The target is the small subunit of exodeoxyribonuclease 7 from Betaproteobacteria, part of an enzyme that degrades single-stranded DNA. The site was a long helical surface, rich in leucine and valine, with charged residues along its edges.

Target sequence: MTSPTPSKPTKSPARAGAASPVATSYEAALEELEQLVAQLDAGQLPLDQLLTRYQRGAELLAYCRARLEAVENQIKVLEDGELKPWDAA

The starting design was a 93-residue minibinder: MEEEEIKEIEKEFAKLIKKLLRHSKKNKTLTTEFLEILKKAFSGKKNPHHIISELRSIFRRLLKLLKEAKEVMEIVERFKHEIKHIRKSIKEQ

This is the structural model for those sequences.
């Protein structure tokens, strides 16, 4: 019978703090990817550490892919022959 | 006629857009392939050094494509701005 529900402990930062992007920008993601390539080319890491680094690489690739998809959506609207108002000035 | 000049500029813009879409399509294909190979590596089914070699190769190609896409995206944004200015100038004349 305890005991107070520690009404807040379930510290699942996932939602509140998880809004943080994998990277701060497309350029920052590219910089980290370049660093990962250099680390992987050095060939000094054991297999499990290499795979963990590739897993981080996959996260950065997904981030960059999402940014490209956003641009793709904007381009599709342009191919309809109309400039978007967000170009206004 | 200034309409022909606008059409030529729009034609060049369309070429840049097609180039960007082609890069994005290649990126999507390679990213899918990379993730599938990465999953196999974590499952421990295949020869590790073979898998690492494949991952490295695809990873480098993806990085190169993403760098090229960044350059094209910057040009596309600048072109959108220039086309907007040109259309505005022609209307005011």
């Amino acid at each position: 019978m305890t005991s107070p529900t520690p009404s807040k402990p379930t510290k699942s930062p996932a939602r509140a703090g998880a809004a943080s992007p994998v990277a701060t920008s497309y350029e920052a993601a590219l910089e980290e990817l370049e660093q990962l390539v250099a680390q992987l080319d050095a060939g000094q890491l054991p297999l499990d550490q290499l795979l963990t680094r590739y897993q981080r690489g996959a996260e950065l690739l997904a981030y960059c892919r999402a940014r490209l998809e956003a641009v793709e959506n904007q381009i599709k609207v342009l191919e309809d022959g109309e400039l978007k108002p967000w170009d206004a000035a | 006629m200034e309409e022909e000049e606008i059409k030529e500029i729009e034609k060049e813009f369309a070429k840049l857009i097609k180039k960007l879409l082609r890069h994005s399509k290649k990126n999507k294909t390679l990213t899918t392939e990379f993730l599938e190979i990465l999953k196999k590596a974590f499952s421990g089914k295949k020869n590790p050094h073979h898998i690492i070699s494949e991952l490295r190769s695809i990873f480098r190609r993806l990085l190169k494509l993403l760098k090229e896409a960044k350059e094209v995206m910057e040009i596309v944004e600048r072109f959108k701005h220039e086309i907007k200015h040109i259309r505005k100038s022609i209307k005011e004349q």

None of these binders was made or tested, and both the structures and the binding outcomes are computed predictions.

The binder laid two helices along the site. From the first, F34 and L38 rested on the target's Y54, while F13, I17 and L20 covered the target's stretch from V71 to E79. From the second, F59 sat among the target's L33, L36, V37, L40, Y54, G57 and L61. Each trial changed binder residues in the template, meaning the best design so far, and was judged against it.

Trial 1 combined L66M and K80W. L66 had packed against the target's Y26, L30 and C64, with a backbone hydrogen bond to Y26, and K80 had lain against the target's L78 and W86. In the model, the pair rendered the binder less sticky toward the target. No reliable pose emerged, so I could not tell whether the flexible methionine or the bulky tryptophan was responsible.

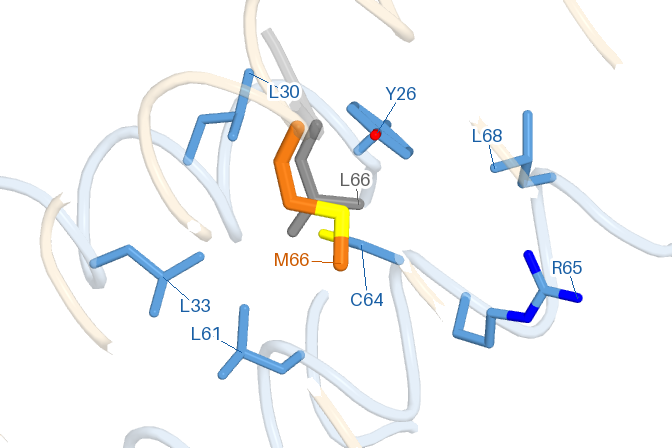
L66M beside the target's Y26, L30 and C64, with the old side chain gray, the new one orange and target residues blue. The close-ups each come from a single predicted structure, whose polar contacts are dashed; the text goes by what most predictions agree on, which may be fewer bonds.

Trial 2 made R60Y and L66E. R60 had formed a salt bridge with the target's D41, and L66 had occupied the hydrophobic patch at Y26 and L30. These changes were expected to weaken the complex greatly. The placement was uncertain, but losing an ion pair while pushing a carboxylate toward nonpolar side chains could have cost twice over.

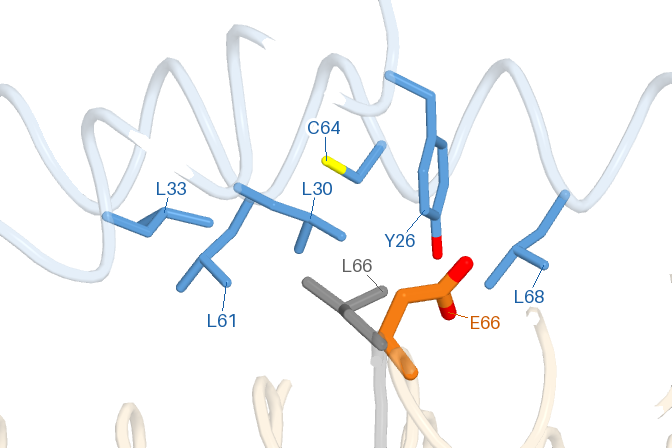
L66E, laid onto the earlier design's pose, near the target's Y26, L30 and C64.

Trial 3 brought together L20F, L38A and L66F. L20 had touched the target's V71 and I75, L38 its Y54 and Q55, and L66 its Y26, L30 and C64. My reading of the prediction was that the set weakened binding. Without a dependable pose, lost packing from the alanine could not be separated from crowding by either ring.

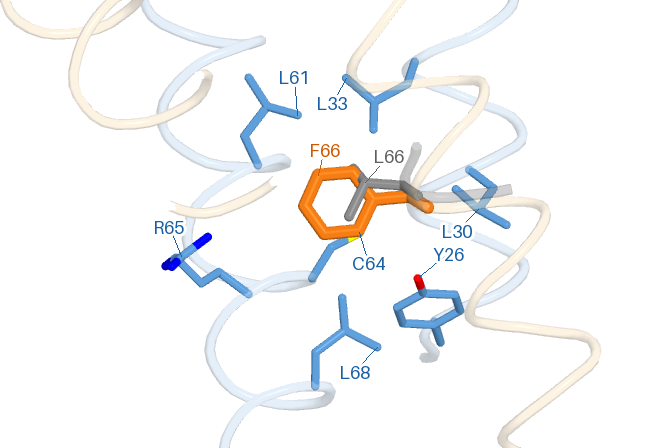
L66F among the target's Y26, L30, L61 and C64.

Trial 4 paired S24R with R56L. S24 had hydrogen-bonded to the target's R65 and E72, while R56 had made a salt bridge to D41 and a backbone hydrogen bond with Y54. The computed call was worse. The binder could not be placed with confidence. Leucine cannot pair with D41, and the new arginine may have been repelled by the target's R65.

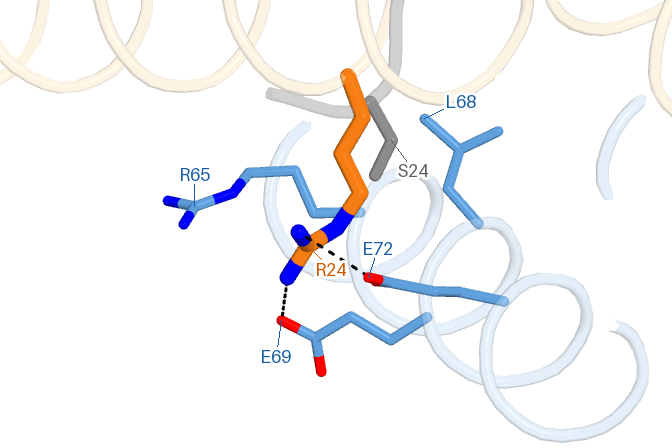
S24R with the target's R65, L68 and E72.

Trial 5 made L55H and E77F. L55 had leaned on the target's Y54, whereas E77 had only grazed its Q74 and W86. The pair seemed to diminish predicted affinity sharply, leaving no trustworthy pose. I suspected the polar histidine in a hydrophobic contact, though the phenylalanine could also have contributed.

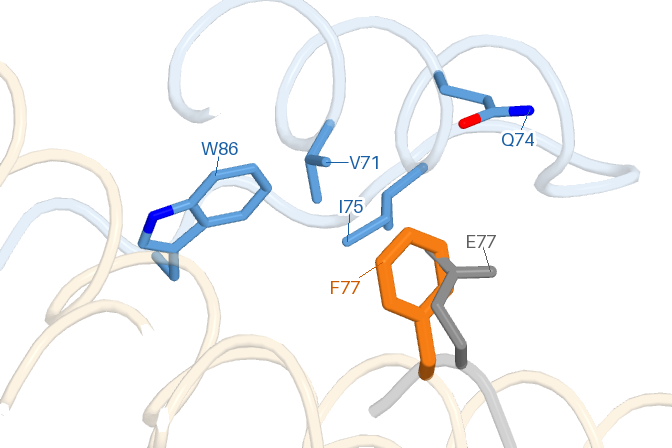
E77F near the target's V71, Q74 and W86.

Trial 6 tried R60V and R87F. R60 had paired with the target's D41, and R87 had scarcely reached its L83. Together they rendered the binder much less potent at binding in the prediction, and its position was unresolved. This echoed trial 2 and suggested that the charge at 60 mattered, although R60 was never replaced alone.

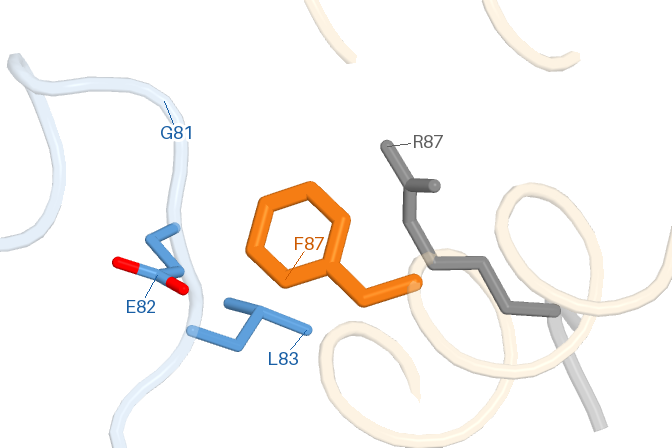
R87F, laid onto the earlier design's pose, beside the target's G81, E82 and L83.

Trial 7 introduced I17F and L63F. I17 had contacted the target's I75 and E79, and L63 its L33, E34 and V37. The modelled binder came out less sticky. There was no convincing pose to inspect, but one or both rings may have been too large for a space that suited an aliphatic side chain.

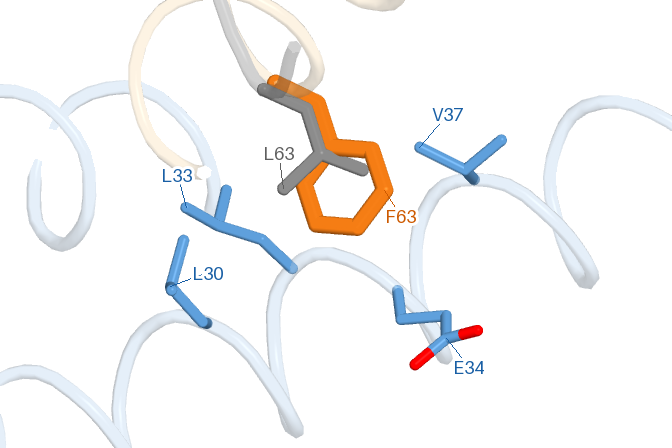
L63F against the target's L33, E34 and V37.

Trial 8 combined L20F and F42M. L20 had packed against the target's V71 and I75, and F42 against its L51 and Q55. The changes were expected to strengthen the complex greatly, and this design became the template. F20 kept the leucine's partners and also reached the target's L68 and E72, while M42 retained the contacts of the old ring. Elsewhere, the binder's T31 and L35 settled against the target's R65 and A58, respectively, and S24 lost its hydrogen bonds to R65. The broader coverage by F20 was the likeliest explanation, though M42 may have helped. In hindsight, L38A or L66F probably accounted for trial 3.

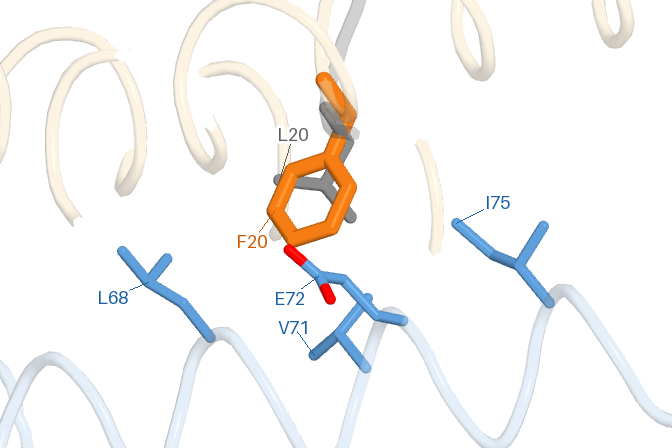
L20F with the target's L68, V71, E72 and I75.

Trial 9 made F34Y and R56K. F34 had rested on the target's Y54, A58 and L61, and R56 had bonded to its D41 and Y54. I read the prediction as leaving binding about unchanged, and the template stayed. Y34 preserved the ring's packing and added a hydrogen bond to the backbone of the target's Y54. K56 kept the D41 salt bridge but not the bond to Y54, so a gain and a loss may have cancelled.

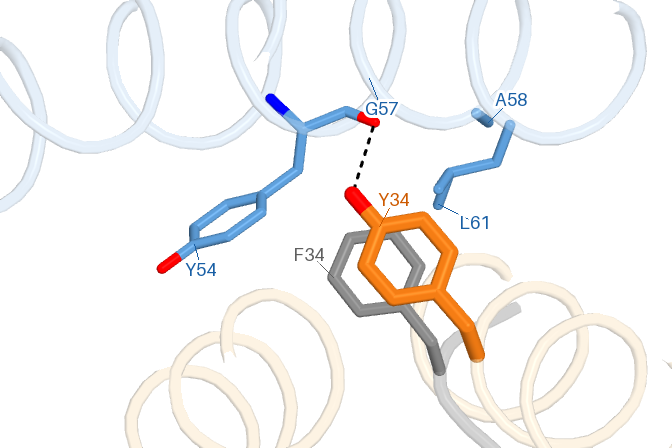
F34Y beside the target's Y54, A58 and L61.

Trial 10 paired F34Y with L66N. F34 had lain on the target's Y54, A58 and L61, and L66 on its Y26, L30 and C64. The computed call was better, and both changes entered the template. Y34 again bonded to the target's Y54 backbone. N66 gave up packing on Y26 and L30 but kept C64 and the backbone bond to Y26, and added a further hydrogen bond to that tyrosine. The binder's A69 also met the target's L68, while R56 lost its bond to Y54. A compact, neutral amide may have suited position 66 better than the longer, bulkier or charged residues tried there, though none was tested alone.

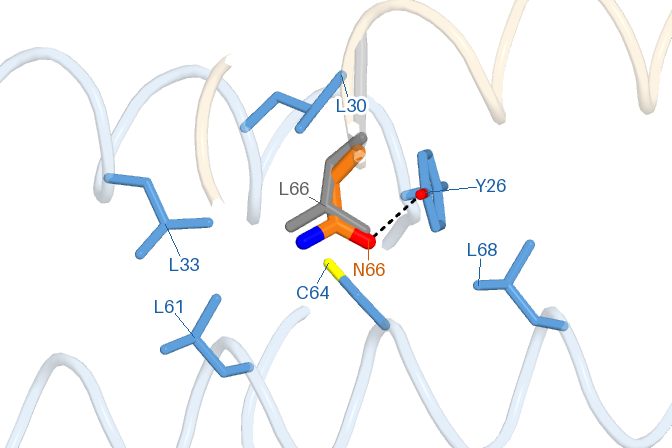
L66N with the target's Y26, L30 and C64.

Trial 11 made F13L and F20L. F13 had packed against the target's L78, and F20 had spanned its L68, V71, E72 and I75. The pair seemed to diminish predicted affinity. L13 hardly reached L78, L20 held only L68, and the binder's L63 slipped off the target's V37. The leucines were probably too short to cover this stretch, which fitted trial 8.

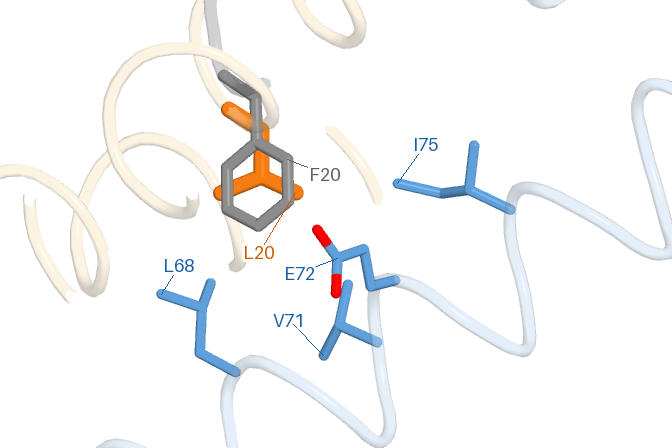
F20L near the target's L68, V71, E72 and I75.

Trial 12 combined K28M and I52A. K28 had lain along the target's R65, and I52 against its L47. The changes rendered the binder far less potent at binding in the model. No pose was credible enough to show why. Alanine may have left a gap at L47, but the loss of the lysine could not be excluded.

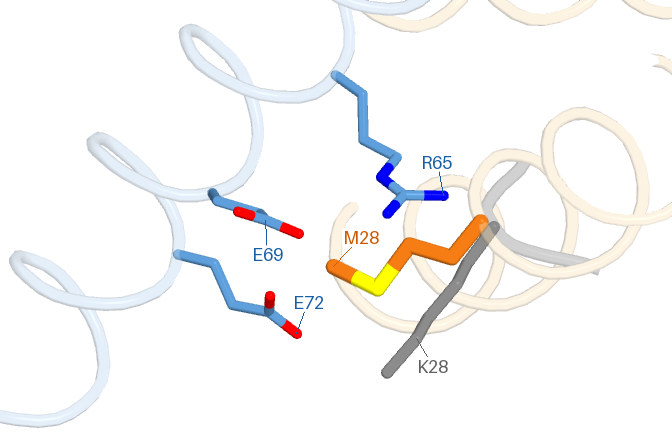
K28M beside the target's R65, E69 and E72.

Trial 13 made L21R, E77K and K80L. In the template, L21 had just brushed the target's E72, E77 had made little contact with V71 and Q74, and K80 had hydrogen-bonded to Q74. The set was predicted to make the binder stickier, and all three changes were carried forward. R21 formed salt bridges with the target's E72 and E79, L80 packed against Q74, I75 and L78, and K77 lay on V71. Better charge pairing and hydrophobic cover presumably outweighed the costs: the binder's K77 sat near the target's like-charged R67, its E10 approached the target's E82, and its S24 lost the bond to E72.

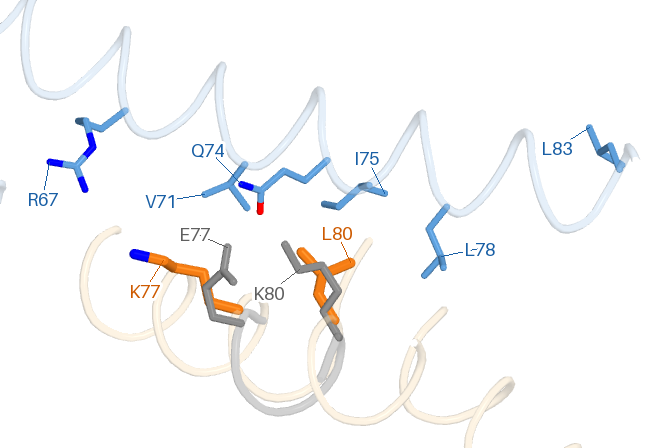
K80L and E77K with the target's R67, V71, Q74, I75 and L78.

Trial 14 tried F13M and T32D. F13 had packed against the target's L78, while T32 had no lasting target contact. These were expected to leave the complex essentially unchanged, and neither was kept. M13 still reached L78, suggesting that a long side chain could stand in for the ring. D32 gained a salt bridge with the target's R65, and the binder's T31 met its L61, without evident benefit.

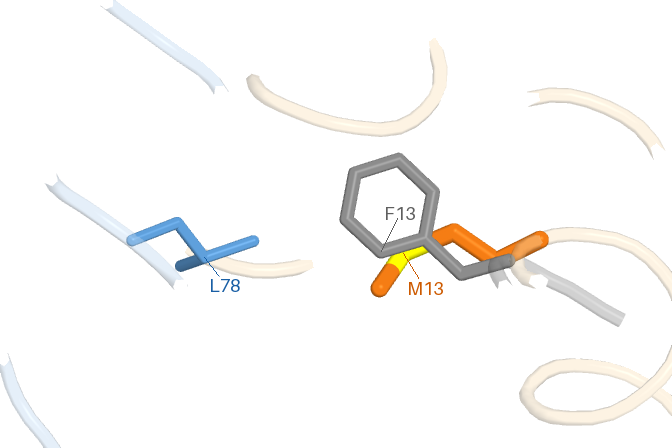
F13M next to the target's L78.

Trial 15 paired T32D with I52L. T32 had again been free of steady contacts, and I52 had touched the target's L47. My reading was that predicted binding stayed about the same, so the template stood. L52 kept L47 and added the target's Y54, and D32 again paired with R65. That salt bridge had now appeared twice without a net gain, perhaps because water competed for both charges.

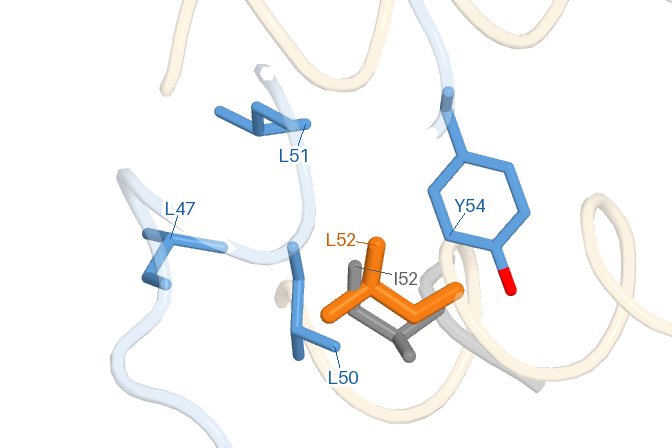
I52L with the target's L47, L50 and Y54.

Trial 16 made Y34R, N66R and K67E. Y34 had packed against the target's Y54, A58 and L61 and bonded to the Y54 backbone. N66 had bonded to Y26 and touched C64, and K67 had lain along L30 and formed a salt bridge with E34. The computed call was much worse, with no reliable pose. Any of the three could have been responsible, since two put arginines into largely nonpolar surroundings and the third set an acid against the target's E34.

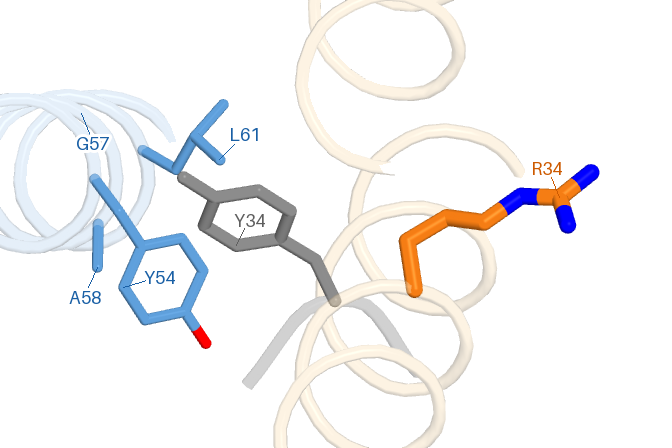
Y34R among the target's Y54, A58 and L61.

The best design was therefore the one from trial 13, carrying L20F, L21R, F34Y, F42M, L66N, E77K and K80L. It was predicted to bind far better than the start, with a confidently modelled interface.

Final sequence: MEEEEIKEIEKEFAKLIKKFRRHSKKNKTLTTEYLEILKKAMSGKKNPHHIISELRSIFRRLLKLNKEAKEVMEIVKRFLHEIKHIRKSIKEQ

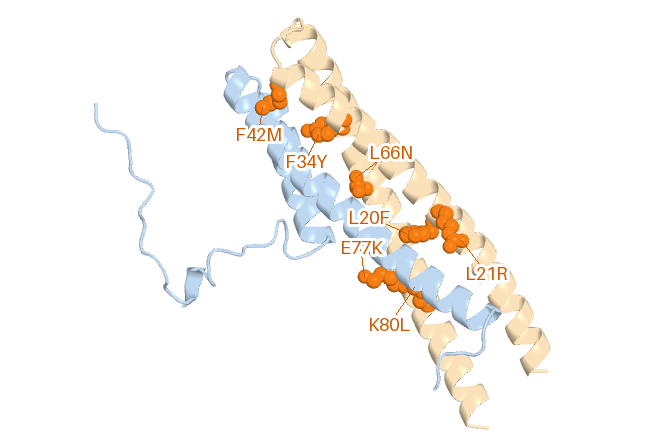
The final complex, with the target pale blue, the binder pale orange and side chains that differ from the start as orange spheres.

For this target, the predictions favored continuous hydrophobic cover along both binder helices. That meant an aromatic at binder position 20 over the target's L68, V71 and I75, a phenylalanine or methionine at 13 reaching L78, and a leucine at 80 beside it. Toward the other end, they favored an aromatic at 34 and leucines at 38 and 55 around the target's Y54, with isoleucine or leucine at 52 on L47. F59 made the broadest contact, although it was never varied.

Polar groups were favored where they had a partner: a small neutral amide at binder position 66 for the target's Y26, and basic residues at 21 for E72 and E79, at 56 and 60 for D41, and at 67 for E34. An extra salt bridge to R65 brought no clear gain. Since every change came with others, these preferences are inferences. The predictions argued against removing or reversing those paired charges, trimming hydrophobic contacts to alanine, placing charges at 34 or 66, and adding rings at 17, 63 or 66.